The surface this minibinder covers is a largely helical face of a periplasmic heavy metal sensor from a Thalassomonas bacterium. Methionines, alanines and other nonpolar side chains lie among many lysines, beside a loop of mixed charge.

Target sequence: MKSIKLKNKFSLILWSLISCFMINTAFAKPPTKNRHHDEMRMFISKLDLSEEQSAQIKAIKAASKEQIKALKGEREEGSKEELESLFTAPTFDEQAFLDLQSKKSEKMNQAALIMAKAKHATYQVLTEEQKQKYAQLKQQHRAKRQEKMANKKNKQANTKSNN

Starting binder, 85 residues: MSEDEIVEVIEDLAESPAAFLYLWSVILDSDDESDLLSAVEYIEDNGLIDEEVAEELEEIIKEDKDKFLDIFDDVAFDFFFDNLP

Folding the sequences together gives this model.
Amino acid sequence: MKSIKLKNKFSLILWSLISCFMINTAFAKPPTKNRHHDEMRMFISKLDLSEEQSAQIKAIKAASKEQIKALKGEREEGSKEELESLFTAPTFDEQAFLDLQSKKSEKMNQAALIMAKAKHATYQVLTEEQKQKYAQLKQQHRAKRQEKMANKKNKQANTKSNN
Amino acid sequence: MSEDEIVEVIEDLAESPAAFLYLWSVILDSDDESDLLSAVEYIEDNGLIDEEVAEELEEIIKEDKDKFLDIFDDVAFDFFFDNLP
């Protein structure tokens, strides 16, 4: 149960998570549409995992998927109708709006926590040598994405003309 | 539509992290087709994805919603793994 006086903290956590991904434009993927791009599989495949390590990481991913499925099972009916009622009512109910926002923020925070724990658990399966190599692969990939960000500014003009 | 084609379109969406996270937040709260399509239209209307990506997403959602949702979770796992610090 959330306190209403803490809703700004949960909104800031959600915005902080989104802002972290948005501010780092190096997350932009290559523009080629035919390329299957699974960065986790690409990096992990270069670490020479043992059969035991591979099985552990697969189990971590499977457990995370089950936790996300359970989180989806907590869906609440009628949220869309509640939101519409807020805007059509003669008086705007600020508390009802904040309660709806708080529920959405909490579920997103729980999903992010599930994924963060899975990343931490995967990292613990790796040896120190594998962790160092993973960090090197990420740095190399980040540099490539920064170069592609500069090229993407030129592409934005073409996207507008396609409309 | 094949699983590889669905992955490609979802990865195109993930080139806009804000669009990806918004749609995933809707998916966490709803599996209803109309809610998913409305979310895609919202993302496109705000300029976060182009019309081609929006049309491909809408086709997949209409054609095989359950497969789309399952694959979305697989891409979300990789997305968070790659983009968390």

All structures and binding outcomes here are computed, not measured.

At the start, binder Trp24 and Leu28 in helix 2 rest on target Met108 and Ala111, while binder Phe77, Phe80 and Phe81 in helix 5 cover the area around target Met40 and Met115. Each trial edits the parent sequence, meaning the best binder so far, and is judged against it.

Trial 1 changes Leu28 to Glu, Glu51 to Tyr, Leu69 to Gln and Asp82 to Ser. Leu28 lies against target Lys72, Lys107, Met108 and Ala111, Glu51 has no steady partner, Leu69 grazes target Lys72, and Asp82 sits near target Glu39. Once these edits are made, the binder is predicted to bind far more loosely, so they are dropped. No reliable pose emerges. A charge on the nonpolar patch under Leu28 is a plausible cost, though that edit is not isolated.

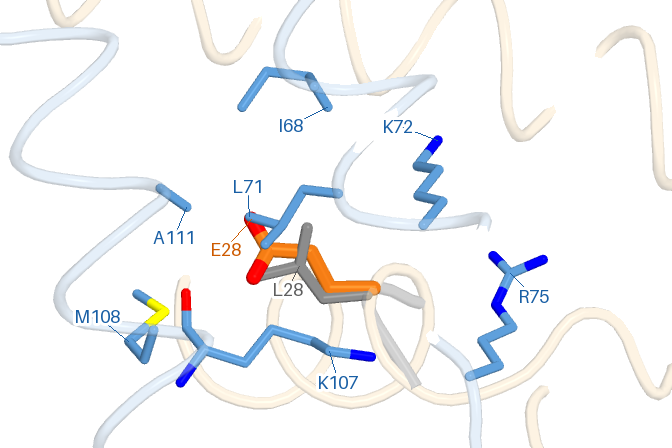
Leu28 to Glu, overlaid on the parent pose near target Met108 and Ala111, with the old side chain gray, the new one orange and target residues blue. In every panel, a dashed line is a polar contact in that particular model; the text goes by what most predictions agree on, which may be fewer bonds.

Trial 2 changes Glu8 to Ser, Glu11 to Asn and Glu15 to Asp in helix 1, plus Glu52 to Arg in helix 4. Glu8 touches target Lys33, Glu11 brushes target Arg35 through His37, Glu15 pairs with target Lys152, and Glu52 has no lasting contact. The predicted call on this set: worse, and the parent sequence stays. The variant's placement is uncertain, but shedding negative charge may weaken attraction to this basic target.

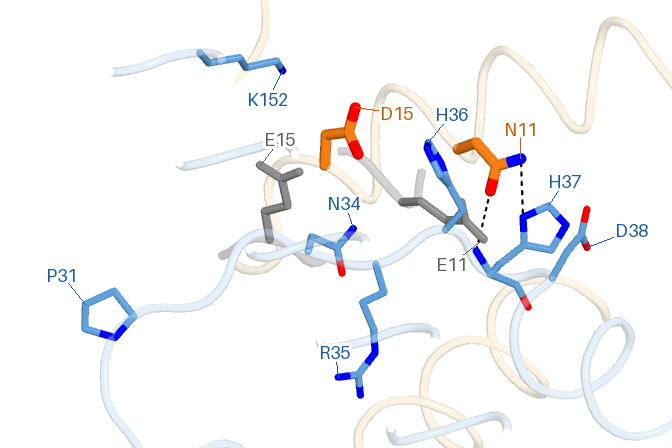
Glu11 to Asn and Glu15 to Asp, with target Arg35, His37 and Lys152.

Trial 3 changes Leu28 to Ile, Phe80 to Leu, Phe81 to Thr and Leu84 to Phe. Their target partners include Met108, Met115, Tyr134 and Ala116, respectively. Bottom line: much poorer predicted binding, and nothing is kept. With no dependable pose, the loss of two aromatic rings from the interface is only a likely explanation.

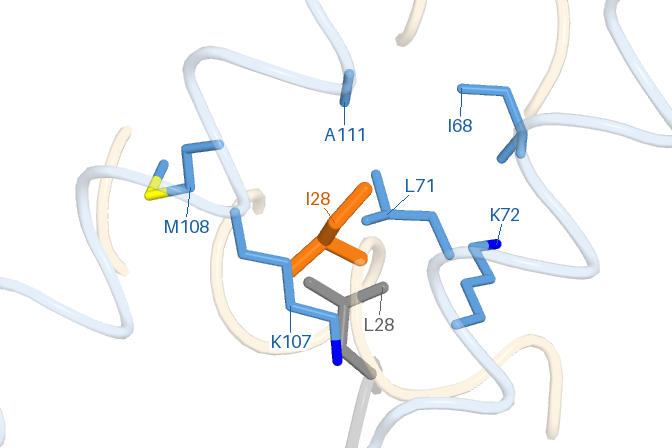
Leu28 to Ile, with target Lys72, Met108 and Ala111.

Trial 4 changes Pro17 to Asp in helix 2, where the proline makes no steady target contact. Once Asp is in place, the binder is expected to hold the target more loosely, so the parent sequence stands. The contacts do not explain why.

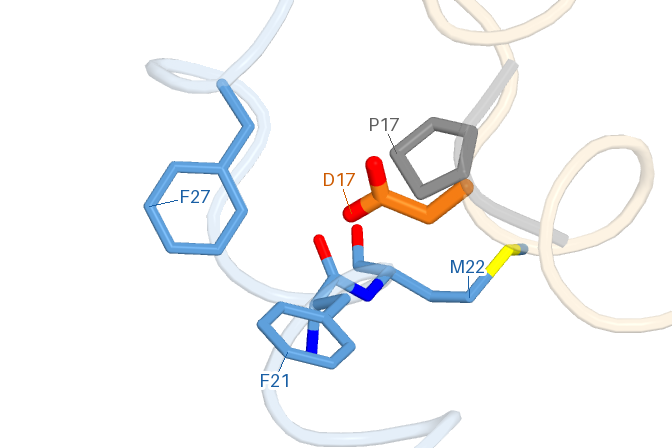
Pro17 to Asp, overlaid on the parent pose near target Phe21, Met22 and Phe27.

Trial 5 changes Leu84 to Phe alone. This tail residue leans on target Ala116 and makes a backbone hydrogen bond to target Lys119. The computed call: worse, and Leu stays. The new contacts are unresolved, but the ring may be too bulky here.

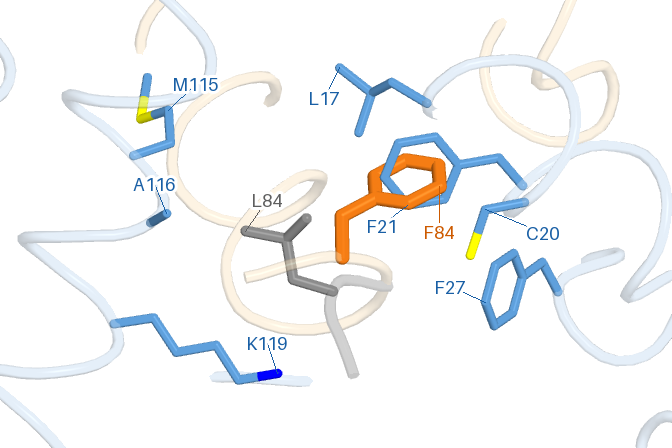
Leu84 to Phe, overlaid on the parent pose near target Ala116 and Lys119.

Trial 6 changes Asp12 to Arg in helix 1, where Asp forms a salt bridge with target Lys33. Bottom line on Arg: poorer predicted binding, and it is discarded. No clear pose results, though the edit probably turns attraction to the lysine into repulsion.

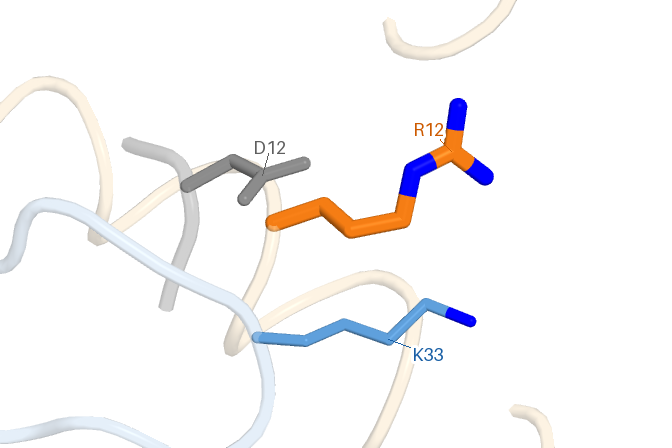
Asp12 to Arg, with target Lys33.

Trial 7 changes Asp82 to Leu in helix 5, where Asp lies close to the like charge of target Glu39. Once this edit is made, the binder is predicted to bind far more tightly, and the variant becomes the parent sequence. Leu82 nestles against target Met40, Phe43 and His141. The pose shifts, bringing binder Asp4, Ala14 and Glu15 to target Arg41, Met40 and Pro31, respectively. The edit likely both relieves repulsion and buries nonpolar surface.

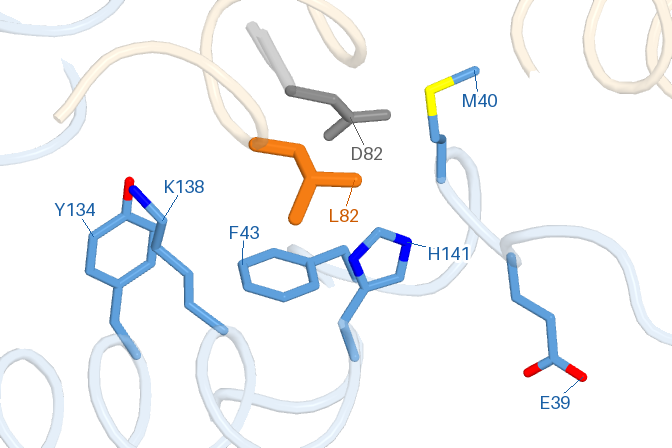
Asp82 to Leu, with target Glu39, Met40, Phe43 and His141.

Trial 8 changes Phe80 to Tyr, at a ring now resting on target Ala112 and Met115. The predicted call: far worse, so Phe stays. The variant cannot be placed reliably, but its hydroxyl may be buried on nonpolar surface without a hydrogen-bond partner.

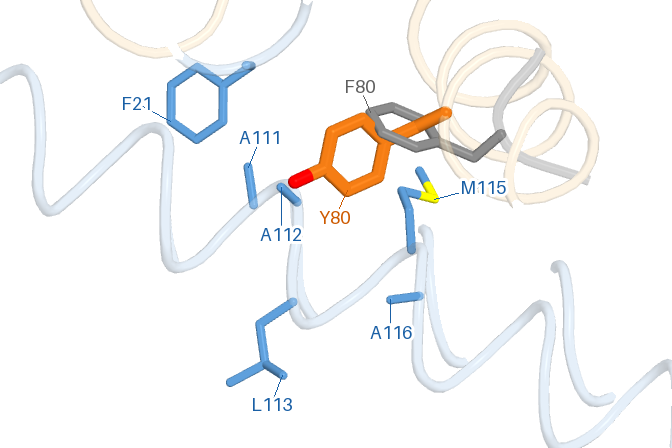
Phe80 to Tyr, overlaid on the parent pose near target Ala112 and Met115.

Trial 9 changes Glu8 to Ile, Glu11 to Lys, Asp12 to Asn and Asp50 to Pro. Glu11 touches target Met40 and hydrogen-bonds to the backbone of target Arg41, Asp12 bonds to target His37, and the other two only skim the target. Bottom line: much poorer computed binding, and the set is dropped. No trustworthy pose assigns blame, but removing four acids while adding a lysine probably suits this basic surface badly.

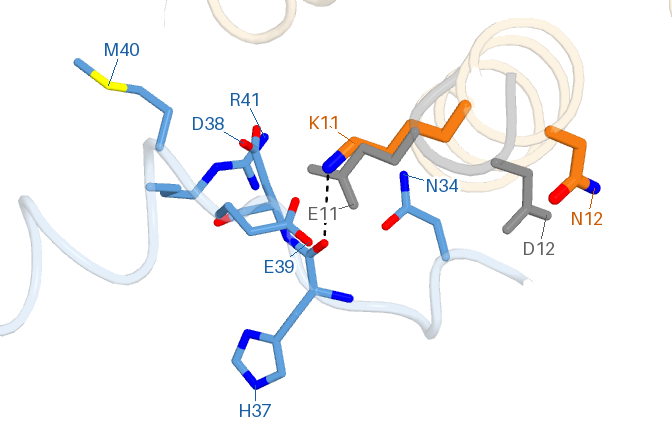
Glu11 to Lys and Asp12 to Asn, with target His37, Met40 and Arg41.

Trial 10 changes Glu11 to Arg, Asp35 to Glu, Tyr42 to His and Asp73 to Met. Glu11 holds target Met40 and Arg41, Tyr42 touches target Asn8 and Trp15, and Asp35 and Asp73 pair with target Lys80 and Lys72. Once edited, the binder is expected to bind far more loosely, and the parent sequence stays. The new contacts are unknown; losing the acids at 11 and 73 may contribute.

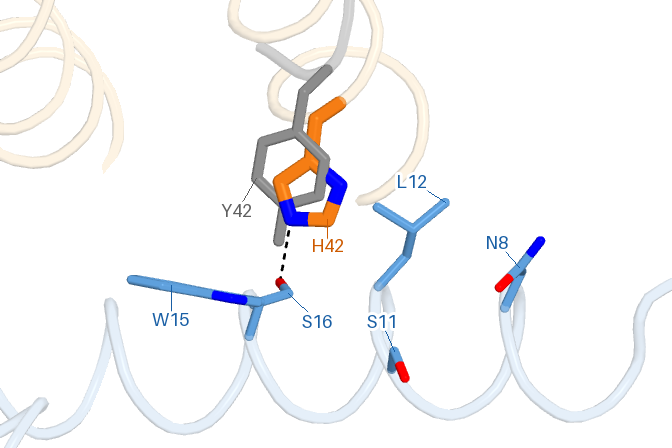
Tyr42 to His, with target Asn8 and Trp15.

Trial 11 changes Leu28 to Pro. The leucine covers target Lys107, Met108 and Ala111, with a backbone hydrogen bond to target Arg75. The modelled call: far worse, and Leu stays. No convincing pose is found; proline probably distorts helix 2 as well as giving up packing.

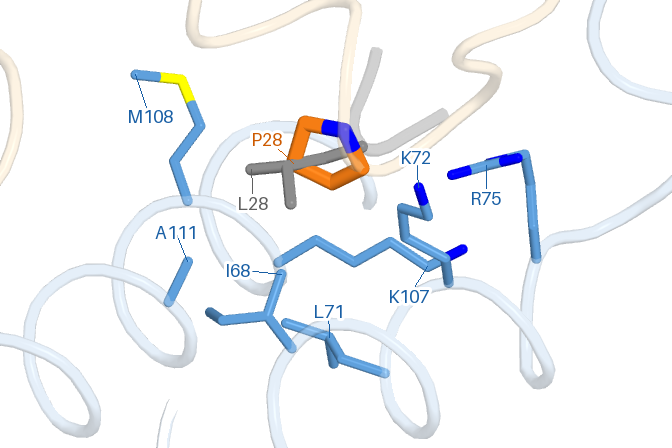
Leu28 to Pro, with target Arg75, Met108 and Ala111.

Trial 12 changes Glu8 to Ser, Glu41 to Lys, Asp74 to Leu and Phe81 to Gln. The glutamates make little or no contact, Asp74 pairs with target Lys65, and Phe81 sits among target Phe43, Ile44, Lys119, Thr122 and Tyr134. Bottom line: much poorer predicted binding, so none carries forward. The pose is uncertain, with the lost ring and salt bridge the likeliest causes.

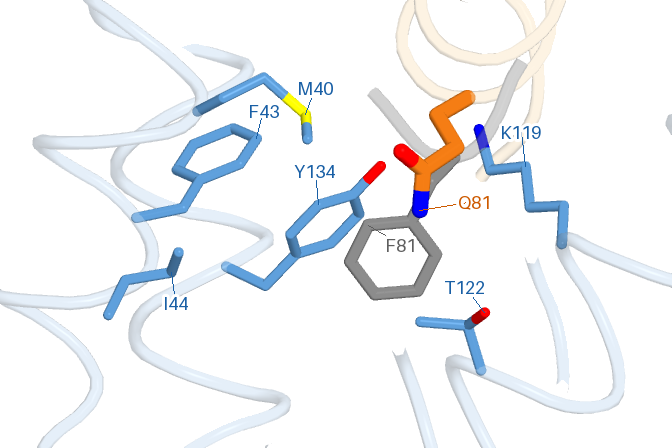
Phe81 to Gln, with target Phe43, Ile44 and Tyr134.

Trial 13 changes Tyr22 to Leu, Leu28 to Tyr, Asp35 to Glu and Glu56 to Leu. Tyr22 touches target Leu14 and Trp15, Leu28 covers the target's Met108 patch, and the acids pair with target Lys80 and Lys33. Once these edits are in, the modelled binder binds far more loosely, and they are set aside. Leu22 keeps only target Leu14, Glu35 switches to target Lys9, and Leu56 finds no steady partner. Tyr28 gains target Leu71 and Lys72 but loses Ala111 and Arg75, while binder Trp24 leaves target Ile68. The larger ring may unseat helix 2, though the other edits could share the blame.

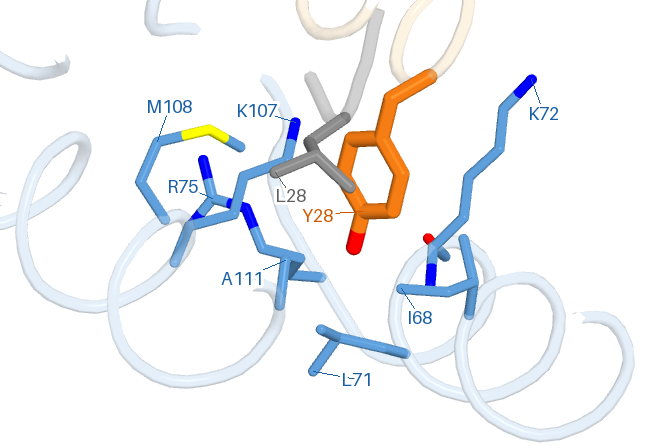
Leu28 to Tyr, with target Leu71, Lys72 and Met108.

Trial 14 changes Asp12 to Glu, Pro17 to Asp, Asp29 to Met and Leu84 to Ser. Asp12 bonds to target His37, Pro17 now touches target Met22, Asp29 pairs with target Lys107, and Leu84 rests on target Ala116 and Lys119. The predicted call: better, and all four enter the parent sequence. In a shifted pose, Glu12 merely grazes target Arg35, Asp17 forms a salt bridge with target Arg145, Met29 lies along target Lys104, Lys107 and Met108, and Ser84 adds a hydrogen bond to target Lys119. No single edit can take the credit. Pro17 to Asp alone gives a predicted loss in trial 4, so its value may depend on a pose that brings the arginine within reach.

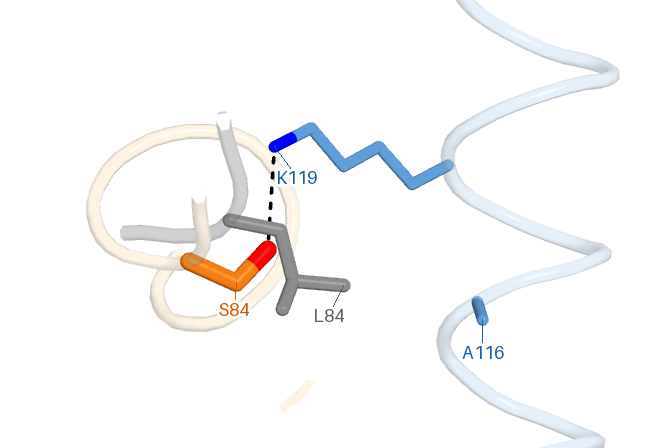
Leu84 to Ser, with target Ala116 and Lys119.

Trial 15 changes Val53 to Gln, Asp70 to His, Asp74 to Trp and Phe79 to Val. Val53 brushes target Arg35, both aspartates pair with target Lys65, and Phe79 touches target Met40. Bottom line: much poorer predicted binding, and the parent sequence stands. The binder sits differently, with Gln53 bonding to target Arg145, Trp74 against target Lys29, and His70 and Val79 lacking steady partners. Losing both salt bridges and a ring plausibly dislodges helix 5.

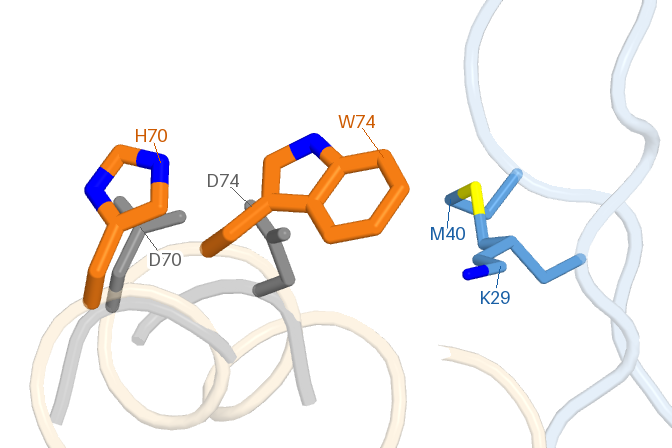
Asp74 to Trp and Asp70 to His, with the parent binder overlaid on the new pose near target Lys29 and Met40.

The best design comes from trial 14 and is predicted to bind far better than the start. It carries Asp12 to Glu, Pro17 to Asp, Asp29 to Met, Asp82 to Leu and Leu84 to Ser.

Final binder: MSEDEIVEVIEELAESDAAFLYLWSVILMSDDESDLLSAVEYIEDNGLIDEEVAEELEEIIKEDKDKFLDIFDDVAFDFFFLNSP

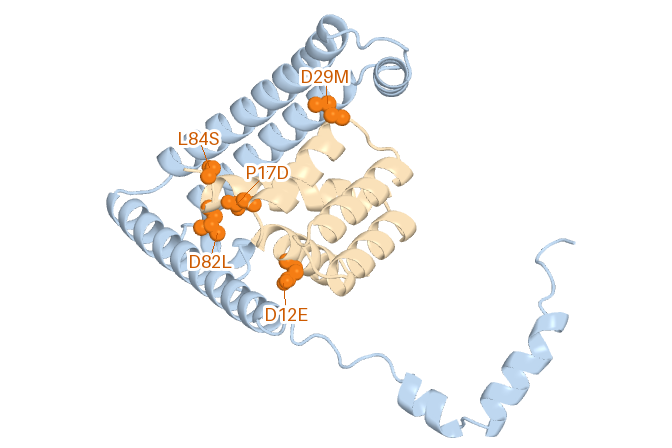
The whole final complex, with the target pale blue, the binder pale orange and side chains that differ from the start as orange spheres.

The predictions favor two nonpolar anchors on the binder: Trp24 and Leu28 against target Met108 and Ala111, and Phe77, Phe80, Phe81 and Leu82 along helix 5. Leucine in place of the acid at 82 is the clearest single gain. Around these anchors they favor binder acids, including 70 and 74 for target Lys65, 73 for target Lys72, and 4 and 11 near target Arg41. Binder Glu12, Asp17, Met29 and Ser84 are supported only as a group. The predictions argue against Pro at 28, Tyr at 80, Phe at 84 and Arg at 12, and, less directly, against other replacements for Leu28, removing the helix 5 rings, or stripping acids from the interface.